# Side-chain requirements of a minibinder for a Pedobacter DUF5615 protein

Target, a DUF5615 domain-containing protein from Pedobacter: MNTFTNDWEFWLDENISPIIAKWLMEEINIKCISFHFLKLNKTSDIEVYNLARSKEKVIVISKDSDFPELVAWKGTPPKVIFLKFGNCSNKKFYEKLKSKIYDAMEELIYGDLDIFEINKD

Starting minibinder, 64 residues: SEVMEELGRYQASLAGYKSRILALREEGSEAAQKEVIKLADEQTDVAREMSAFKKKHGLPLLKQ

A model of the two together, with the target as the first chain:
């Protein structure tokens, strides 16, 4: 069993299509959980933050600045991948995320970053 | 060496940001919150620069 990121979970913002989580699990073999599943009842960014903090080894993938700003203010864990590229097809979205996700994992898990930004450039 | 001196400057800069941010979190005001967010953005930029510097010079990326 490949365990490079075995302990880490990736939590995808509700604004990210669940199909992205499926593709990440199938091609990258990482644990992905969509916020759609986690948000069965009342949830807020602070509630998600507290859940992620208690689990510790969580990387939240977010498309807007609200969650990264919450982490900046209240501290890590969790870690964040902040997606700063605009709306696009799920396929193009996934290809951009895939192109950077290994660098993000390296920097967030083993390096010095708490927030990894993926820009349009 | 010059490389290790520059790495030390990156590390010192990051430590300065961390110390300042921790103090502002303890203060807890709305003004402190806005400043923390600004400082965290700056700290992230420095960490990204340090990562690029490490890769350019073949230095390990492992968290110390």
């Amino acid at each position: 069993m490949n365990t490079f990121t075995n302990d880490w979970e990736f939590w995808l913002d509700e604004n990210i299509s669940p199909i992205i989580a499926k593709w990440l699990m199938e091609e990258i073999n990482i644990k992905c959980i969509s916020f759609h599943f986690l948000k069965l009842n009342k949830t807020s960014d602070i509630e998600v933050y507290n859940l992620a903090r208690s689990k510790e080894k969580v990387i939240v993938i977010s498309k807007d600045s609200d969650f990264p700003e919450l982490v900046a203010w209240k501290g890590t864990p969790p870690k964040v991948i902040f997606l700063k590229f605009g709306n696009c097809s799920n396929k193009k979205f996934y290809e951009k995320l895939k192109s950077k996700i290994y660098d993000a994992m390296e920097e967030l898990i083993y390096g010095d970053l708490d927030i990894f930004e993926i820009n349009k450039d | 060496s010059e490389v290790m001196e520059e790495l030390g400057r990156y590390q010192a800069s990051l430590a300065g940001y961390k110390s300042r941010i921790l103090a502002l979190r303890e203060e807890g005001s709305e003004a402190a919150q806005k400043e923390v967010i600004k400082l965290a953005d700056e700290q992230t930029d420095v960490a990204r620069e340090m990562s690029a510097f490490k890769k350019k010079h073949g230095l390990p990326l492992l968290k110390q």

In the starting model, the binder's second helix ran from a helical patch on the target (Glu69, Ala72 and Trp73), past a loop carrying Asp112 and Leu113, to the acidic pair Glu106 and Glu107. A target strand, Ile115 to Glu117, lay alongside. The binder's first helix supplied Arg25 at the Trp73 end, and its C-terminal tail supplied Leu61 at the acidic end.

All structures and binding outcomes described here were predicted by computer, not measured. Each variant was built on and compared with the template, meaning the best design up to that point.

## The Trp73 patch and the flanks of the site

With Leu24Pro/Arg48His, binding to the target was predicted to be far poorer. Leu24 had only grazed target Trp73, as Arg48 had target Leu113 and Glu117, and the variant could not be placed reliably. Since so little contact was at stake, a plausible cause was proline disrupting the first helix beside Arg25.

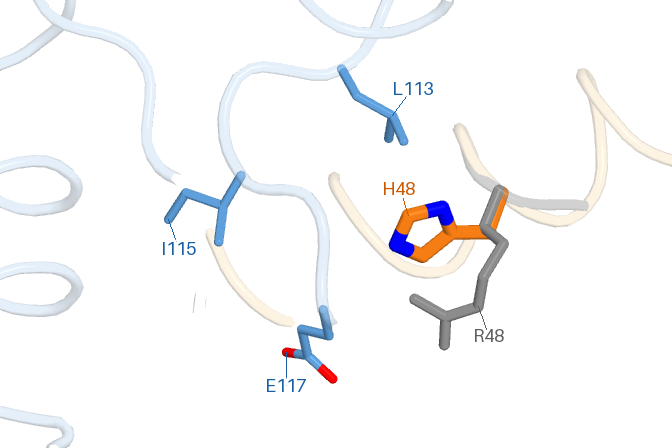
Arg48His laid onto the template pose, with the old side chain in gray, the new one in orange and target Leu113, Ile115 and Glu117 in blue. Here and below, any dashes link polar atoms that lie close in one sampled model; the description keeps to bonds found in a majority of the models.

Predicted affinity after Gln33Lys/Arg48Asn was essentially unchanged, and the template was kept. Lys33 rested on target Trp73 as glutamine had, while Asn48 only skimmed target Phe116 and Glu117. The binder shifted, gaining a salt bridge from Arg25 to target Asp114 but losing the hydrogen bond from Ser51 to target Glu107, among other exchanges that apparently cancelled out.

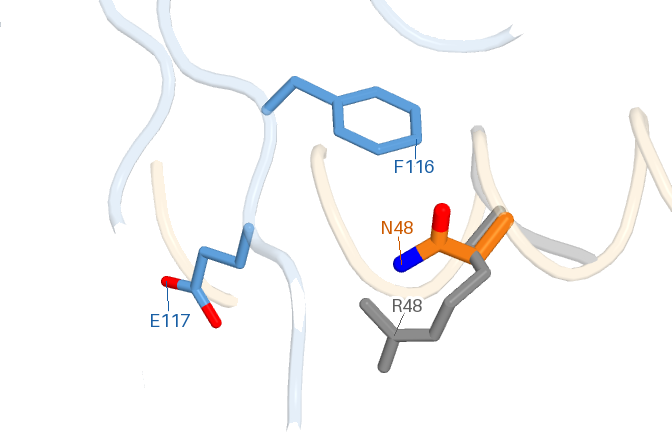
Arg48Asn beside target Phe116 and Glu117, with the old binder laid onto the new pose.

As far as modelled binding went, Gly28Trp/Val36Asp was strongly detrimental. Val36 had packed against target Trp73, with Gly28 at the fringe of the same residue, and no dependable complex emerged for the variant. A carboxylate is a poor substitute for a nonpolar contact with an indole ring, although replacing the loop glycine may also have strained the backbone.

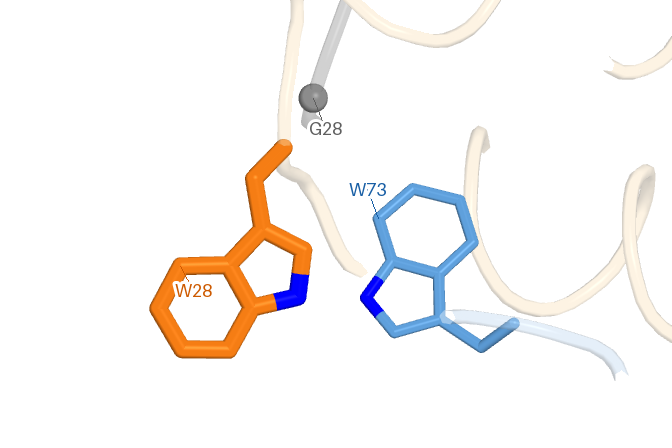
Gly28Trp near target Trp73, laid onto the template pose.

The predicted affinity of Ile37Val/Lys63Phe was compromised. Ile37 had lain against target Glu69, and Lys63 had scarcely reached target Tyr110. The variant's placement was uncertain, so the effect of a shorter helix side chain could not be separated from that of an aromatic ring in the tail.

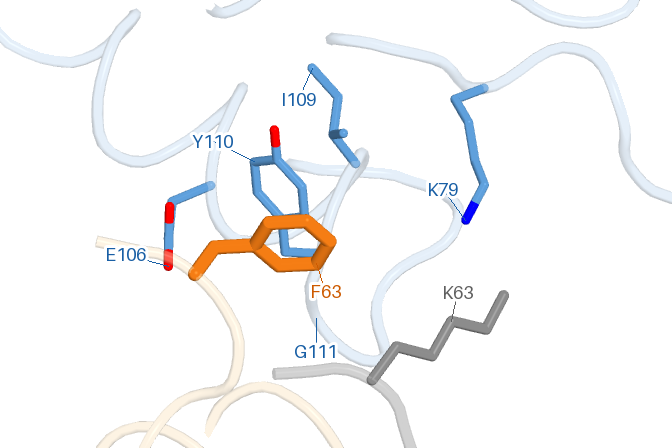
Lys63Phe laid onto the template pose, near target Glu106, Ile109 and Tyr110.

## The acidic end and the polar contacts

When Met50Arg/Ser51Lys was introduced, computed binding was poorer. Met50 had packed against target Asp112 and Ser51 had hydrogen-bonded to target Glu107, whereas the variant found no well-defined position. Positive charge might seem suited to this acidic surface, but two long cations may have fitted badly beside the binder's own Lys54 and Lys55.

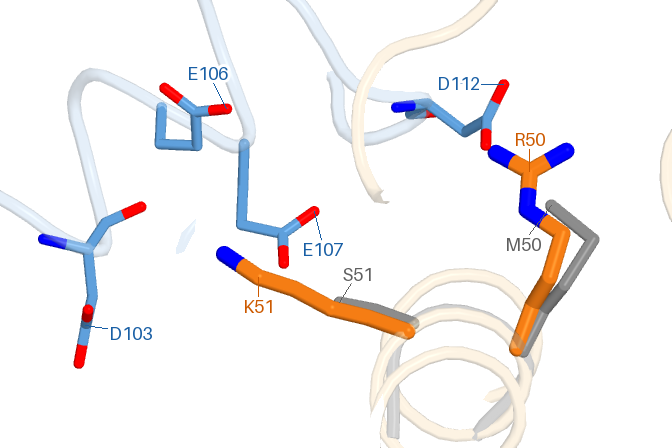
Met50Arg/Ser51Lys laid onto the template pose, with target Asp103, Glu106, Glu107 and Asp112.

Expected affinity after Met50Leu/Lys54Arg was about the same, and neither edit was retained. Leucine took over the packing against target Asp112, and arginine preserved the salt bridge to it. Binder Ala47 also reached that residue, but these conservative replacements largely reproduced the existing chemistry.

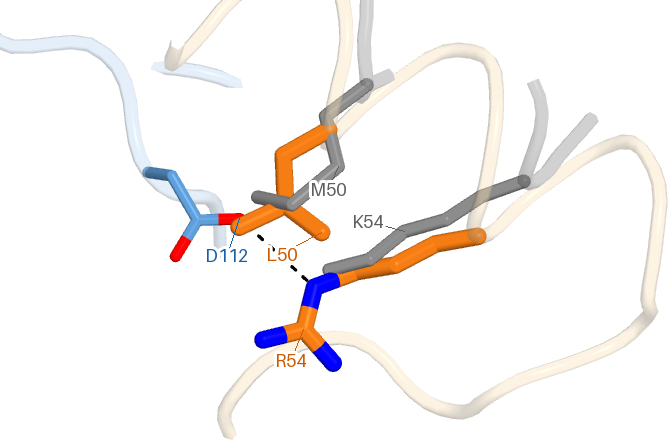
Met50Leu/Lys54Arg beside target Asp112.

For predicted binding, Gly8Ala/Gln11Lys was neutral, leaving the template in place. Neither first-helix position had held a steady target contact, and afterwards only Lys11 brushed target Asp112. In a shifted pose, binder Lys18 formed a salt bridge with Asp112, perhaps offset by the loss of Val36 and Ala40 packing at the target's Trp73 patch.

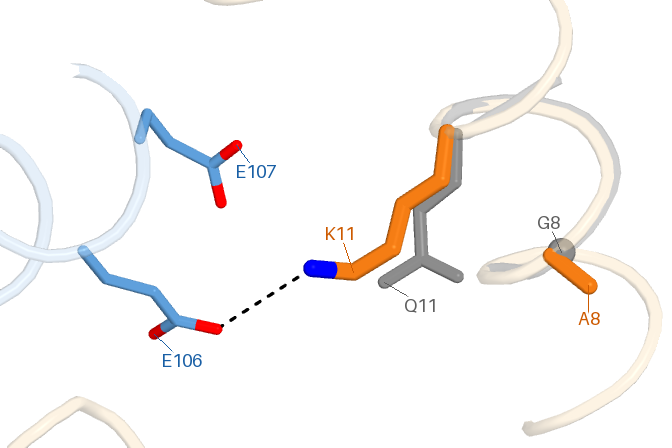
Gly8Ala/Gln11Lys with target Glu106 and Glu107, the old binder laid onto the new pose.

Gly8Ala/Lys63Pro fell into a lower class of predicted affinity. The variant had no trustworthy pose, and the slight former contact of Lys63 with target Tyr110 explained little. Because Gly8Ala had been tolerated in the preceding variant, the proline, which restricts the tail's backbone, was the likelier cause.

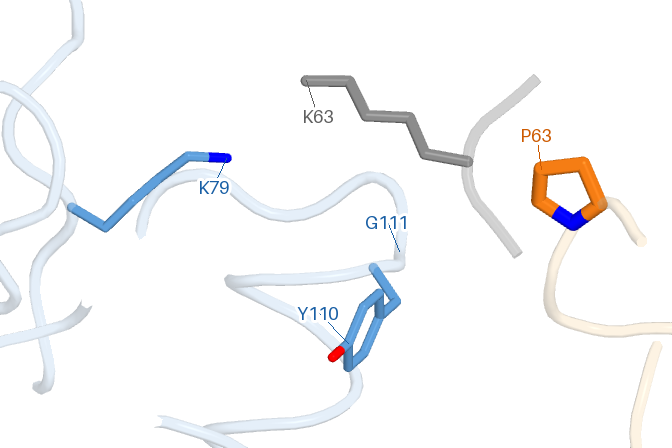
Lys63Pro laid onto the template pose, near target Lys79, Tyr110 and Gly111.

With Arg25Lys/Ser51Asn, binding was expected to be far poorer, and no reliable arrangement was found. Arg25 had lain against target Trp73 while hydrogen-bonding to the backbone of Ala72 and Trp73. Lysine keeps the charge but lacks the flat guanidinium group suited to both roles. Asparagine may additionally have disturbed the bond that Ser51 made to target Glu107.

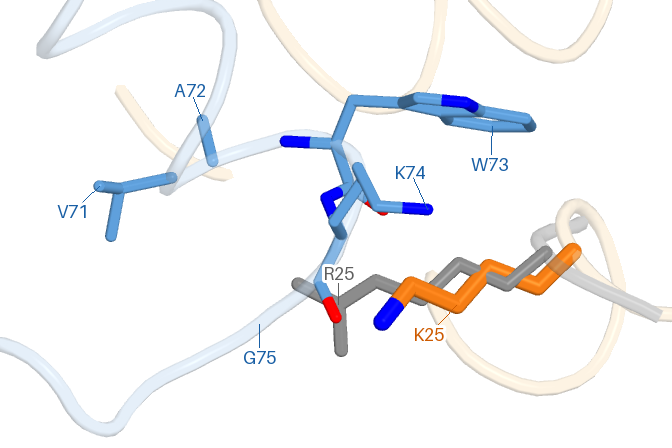
Arg25Lys laid onto the template pose, beside target residues Val71 to Gly75.

## The target strand and its neighbours

Predicted affinity after Thr44Ser/Arg48Asn was greatly improved, and this variant became the template. Thr44 and Arg48 had made only glancing contacts around the target strand. In a shifted pose, Ser44 and Asn48 both hydrogen-bonded to the backbone of target Glu117, and Asn48 also packed against Phe116 and bonded to Lys100. Binder Lys18 and Arg25 gained salt bridges to target Asp112 and Asp114, respectively, although Ser51 lost its bond to Glu107.

Smaller polar side chains probably let the helix settle against the strand's backbone. Arg48Asn had brought no gain alongside Gln33Lys, which suggested that Ser44, alone or together with Asn48, was important.

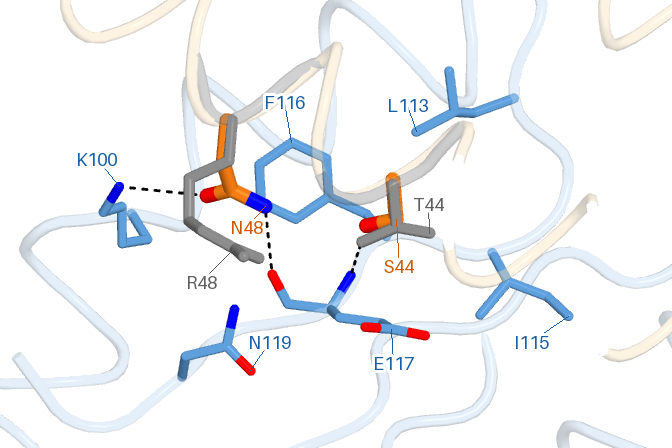
Thr44Ser/Arg48Asn with target Lys100, Ile115, Phe116 and Glu117, the old binder laid onto the new pose.

In terms of computed binding, Gln33Lys/Asp41Lys was beneficial, and both edits were carried forward. Position 33 stayed against target Trp73. Asp41 had paired with target Lys84 while lying near the like-charged Glu117; Lys41 reversed this, bridging to Glu117 while lying near Lys84. That trade may have been favorable, although neither edit was tested alone. Elsewhere, the backbone of binder Leu61 gained a hydrogen bond to target Glu106, and Asn48 lost its bond to Lys100.

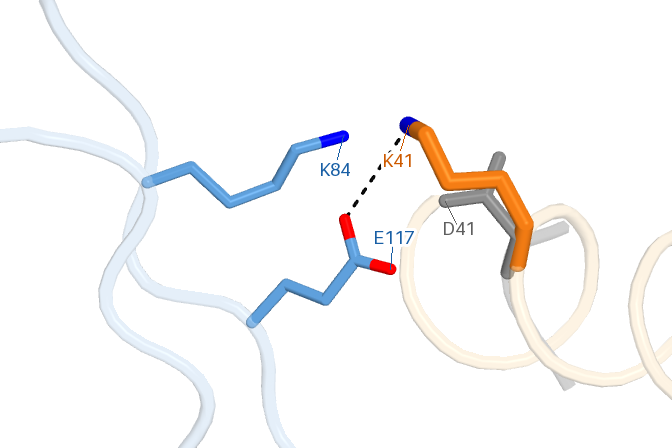
Asp41Lys with target Lys84 and Glu117.

Met50Leu/Pro60Ala moved into a higher class of predicted affinity and became the template. Before and after, these positions made only marginal contact with target Glu107 and Glu106, respectively, so the benefit was probably indirect. Binder Leu62 gained packing against target Phe4 and Tyr102, and Ser51 replaced Lys55 in packing against target Asp103. Removing the proline may have freed the tail to reach the aromatic residues, but a contribution from Leu50 could not be excluded.

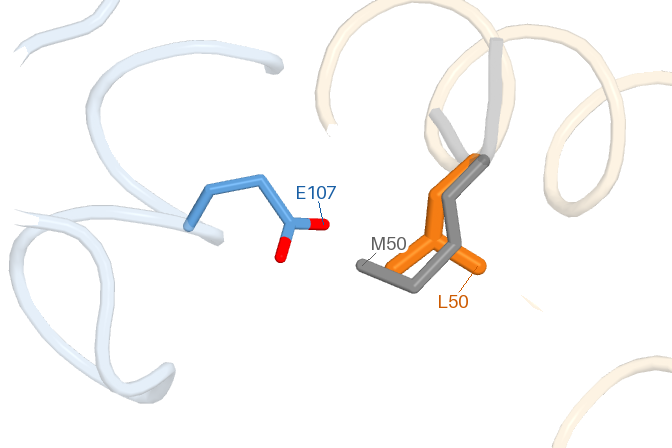
Met50Leu near target Glu107.

When Val36Ala/Ser44Asn was made, modelled binding was far poorer. Ala36 still touched target Trp73 but no longer reached Ala72. Asn44 bonded to the backbone of target Ile115 instead of Glu117, and the binder shifted, losing the salt bridge from Arg25 to target Asp114. The longer amide may have changed the alignment along the strand while alanine thinned the nonpolar patch.

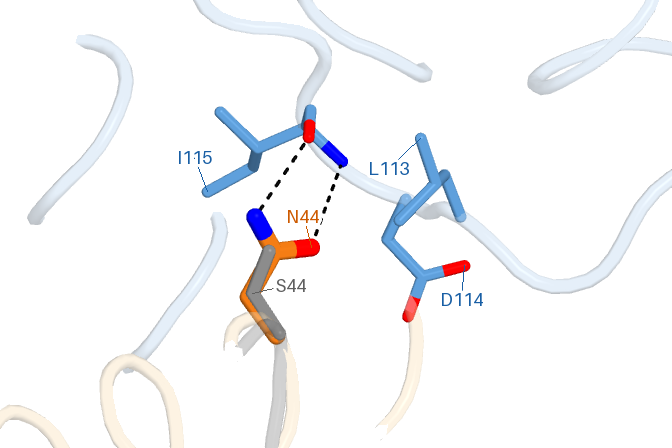
Ser44Asn with target Leu113, Asp114 and Ile115, the old binder laid onto the new pose.

Computed affinity after Gly28Arg/Ala47Leu was sharply reduced. Arg28, like glycine, hardly met target Trp73. Ala47 had fitted against target Leu113 and Phe116, whereas Leu47 kept only Leu113. The pose moved, Ser44 lost its bond to the target Glu117 backbone and Asn48 left Phe116, consistent with a bulky side chain prising the helix off the strand.

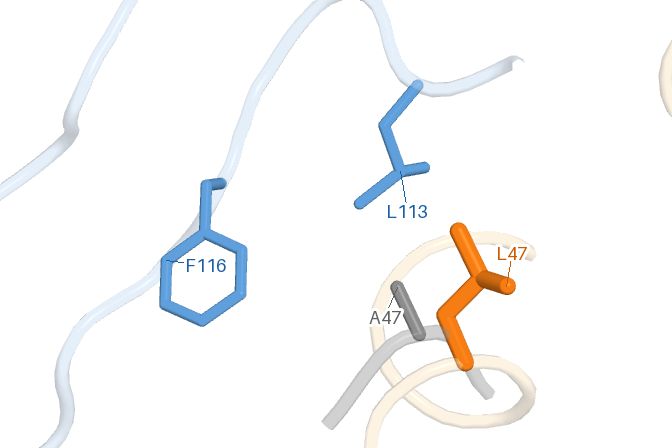
Ala47Leu beside target Leu113 and Phe116.

## From the acidic helix across the interface

As far as predicted binding went, Leu50Pro/Lys54His was highly detrimental. Lys54 had formed salt bridges with target Glu106 and Glu107, while histidine, usually uncharged, offered a hydrogen bond to Glu107 and packing against Asp103. Pro50 had no steady contact where leucine had grazed Glu107, and it may have distorted the second helix. Binder Leu62 also withdrew from target Tyr102 and Met105, and new contacts from binder Tyr10 evidently did not compensate.

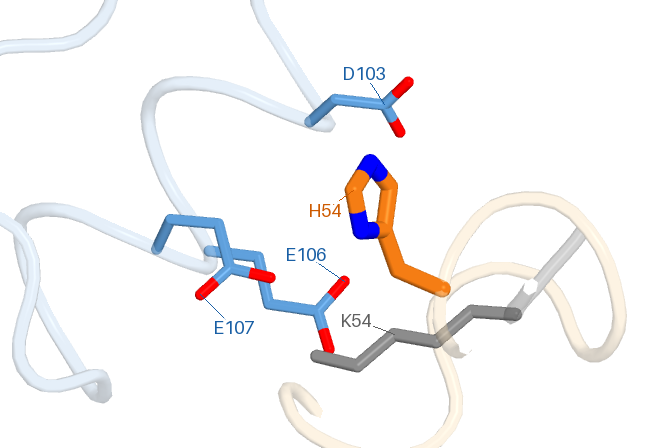
Lys54His with target Asp103, Glu106 and Glu107.

The predicted affinity of Asn48His/Ser51Ala was effectively unaltered, so the template stood. His48 kept both the packing against target Phe116 and the bond to the Glu117 backbone. Ala51 lay against target Asp103, as serine had, and added Glu107, while Arg25 lost its bridge to target Asp114. Tolerance of histidine here, albeit in a different template, supported proline as the main liability in Leu24Pro/Arg48His.

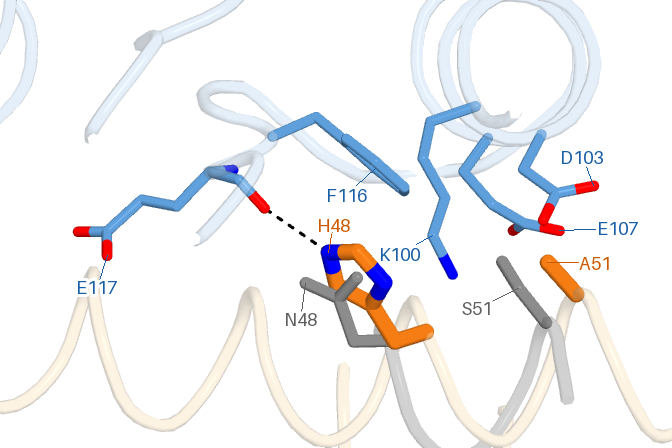
Asn48His/Ser51Ala with target Lys100, Asp103, Glu107, Phe116 and Glu117.

With Arg25Phe/Ala60Arg, binding was predicted to be much poorer, and the complex could not be modelled with confidence. Phenylalanine could supply neither the hydrogen bonds of Arg25 to the target's Ala72 and Trp73 backbone nor its salt bridge to Asp114. Ala60 had only skirted target Glu106, making the loss of Arg25 the more plausible explanation.

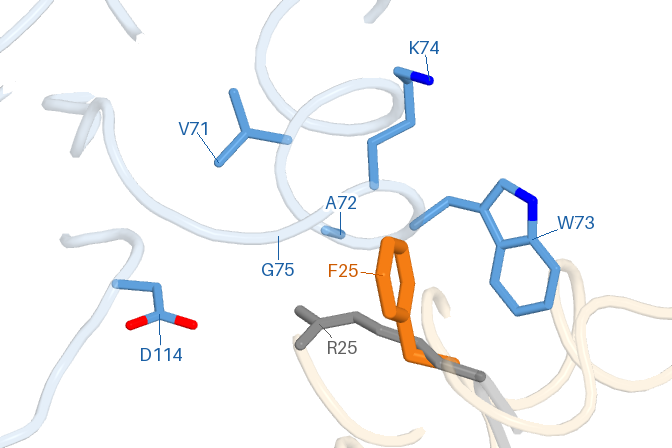
Arg25Phe laid onto the template pose, near target Ala72, Trp73 and Asp114.

Expected affinity after Lys54Asn/Gln64Leu was reduced. Leu64 packed against target Tyr102 just as glutamine had, but the short, neutral Asn54 scarcely reached target Glu106 and Glu107. The missing salt bridges probably accounted for the decline, in agreement with the variant containing Lys54His.

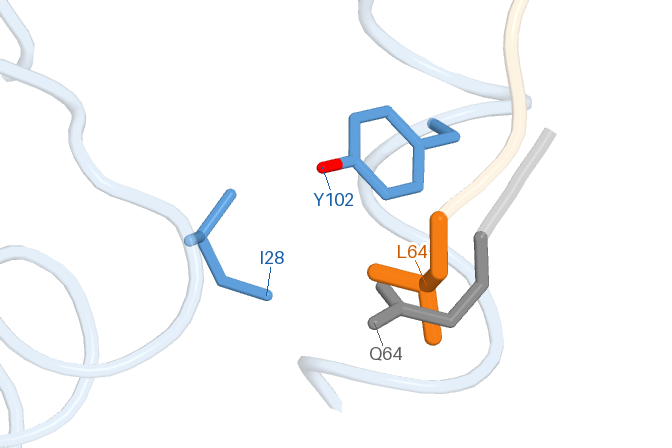
Gln64Leu with target Ile28 and Tyr102.

For modelled binding, Ser51Leu/Lys63Ala was severely detrimental. Leu51 extended beyond serine's contact with target Asp103 to Glu106, Glu107 and Phe116. Ala63, replacing a lysine at the edge of target Tyr102, met Asp103 and Glu106 and bonded to the latter through its backbone. However, Ser44 lost its hold on target Glu117, and Arg25 its bridge to Asp114. The added local packing seemed to come at the expense of the fit along the strand.

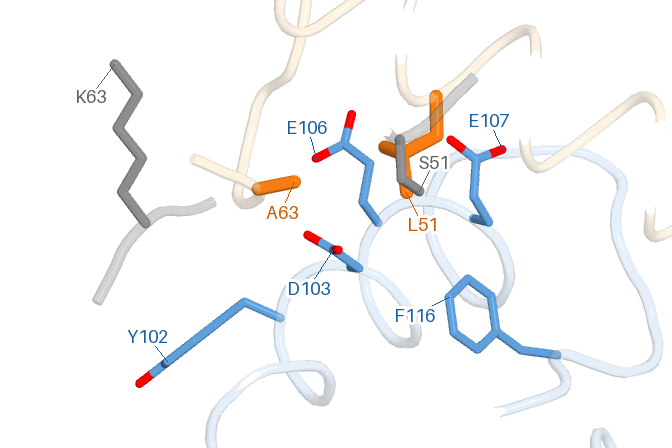
Ser51Leu/Lys63Ala with target Tyr102, Asp103, Glu106, Glu107 and Phe116.

## The interface as a whole

The best design carried Gln33Lys/Asp41Lys/Thr44Ser/Arg48Asn/Met50Leu/Pro60Ala. It was predicted to bind far better than the starting design, with a confidently modelled interface.

Its sequence was: SEVMEELGRYQASLAGYKSRILALREEGSEAAKKEVIKLAKEQSDVANELSAFKKKHGLALLKQ

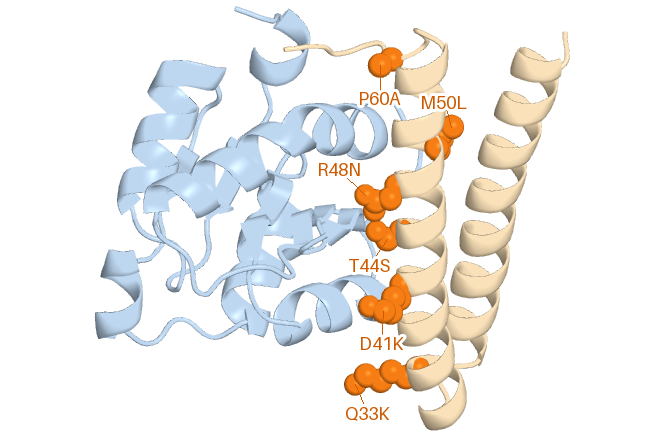
The whole final complex, with the target in pale blue, the binder in pale orange and the side chains that differ from the start as orange spheres.

Because edits came in pairs, the preferences of single positions remained inferences. At the centre of the site, the predictions favored a helix lying close to the target strand: serine at binder position 44 and asparagine or histidine at 48 to bond to the Glu117 backbone, alanine at 47 against Leu113 and Phe116, and serine or alanine at 51.

At the target's Trp73 patch, they favored arginine at binder position 25 and valine at 36, with either glutamine or lysine at 33. The acidic surface was best matched by well-placed cations, with binder Lys54 facing Glu106 and Glu107, Lys41 facing Glu117, Lys18 facing Asp112 and Lys55 facing Asp103. They also favored a tail able to lay Leu62 against target Phe4, Tyr102 and Met105.

The predictions argued against proline within either helix, larger side chains at 44, 47 or 51, aspartate or alanine at 36, replacement of Arg25 and loss of the positive charge at 54. Additional contacts were not favored when they cost the binder its close fit to the target strand.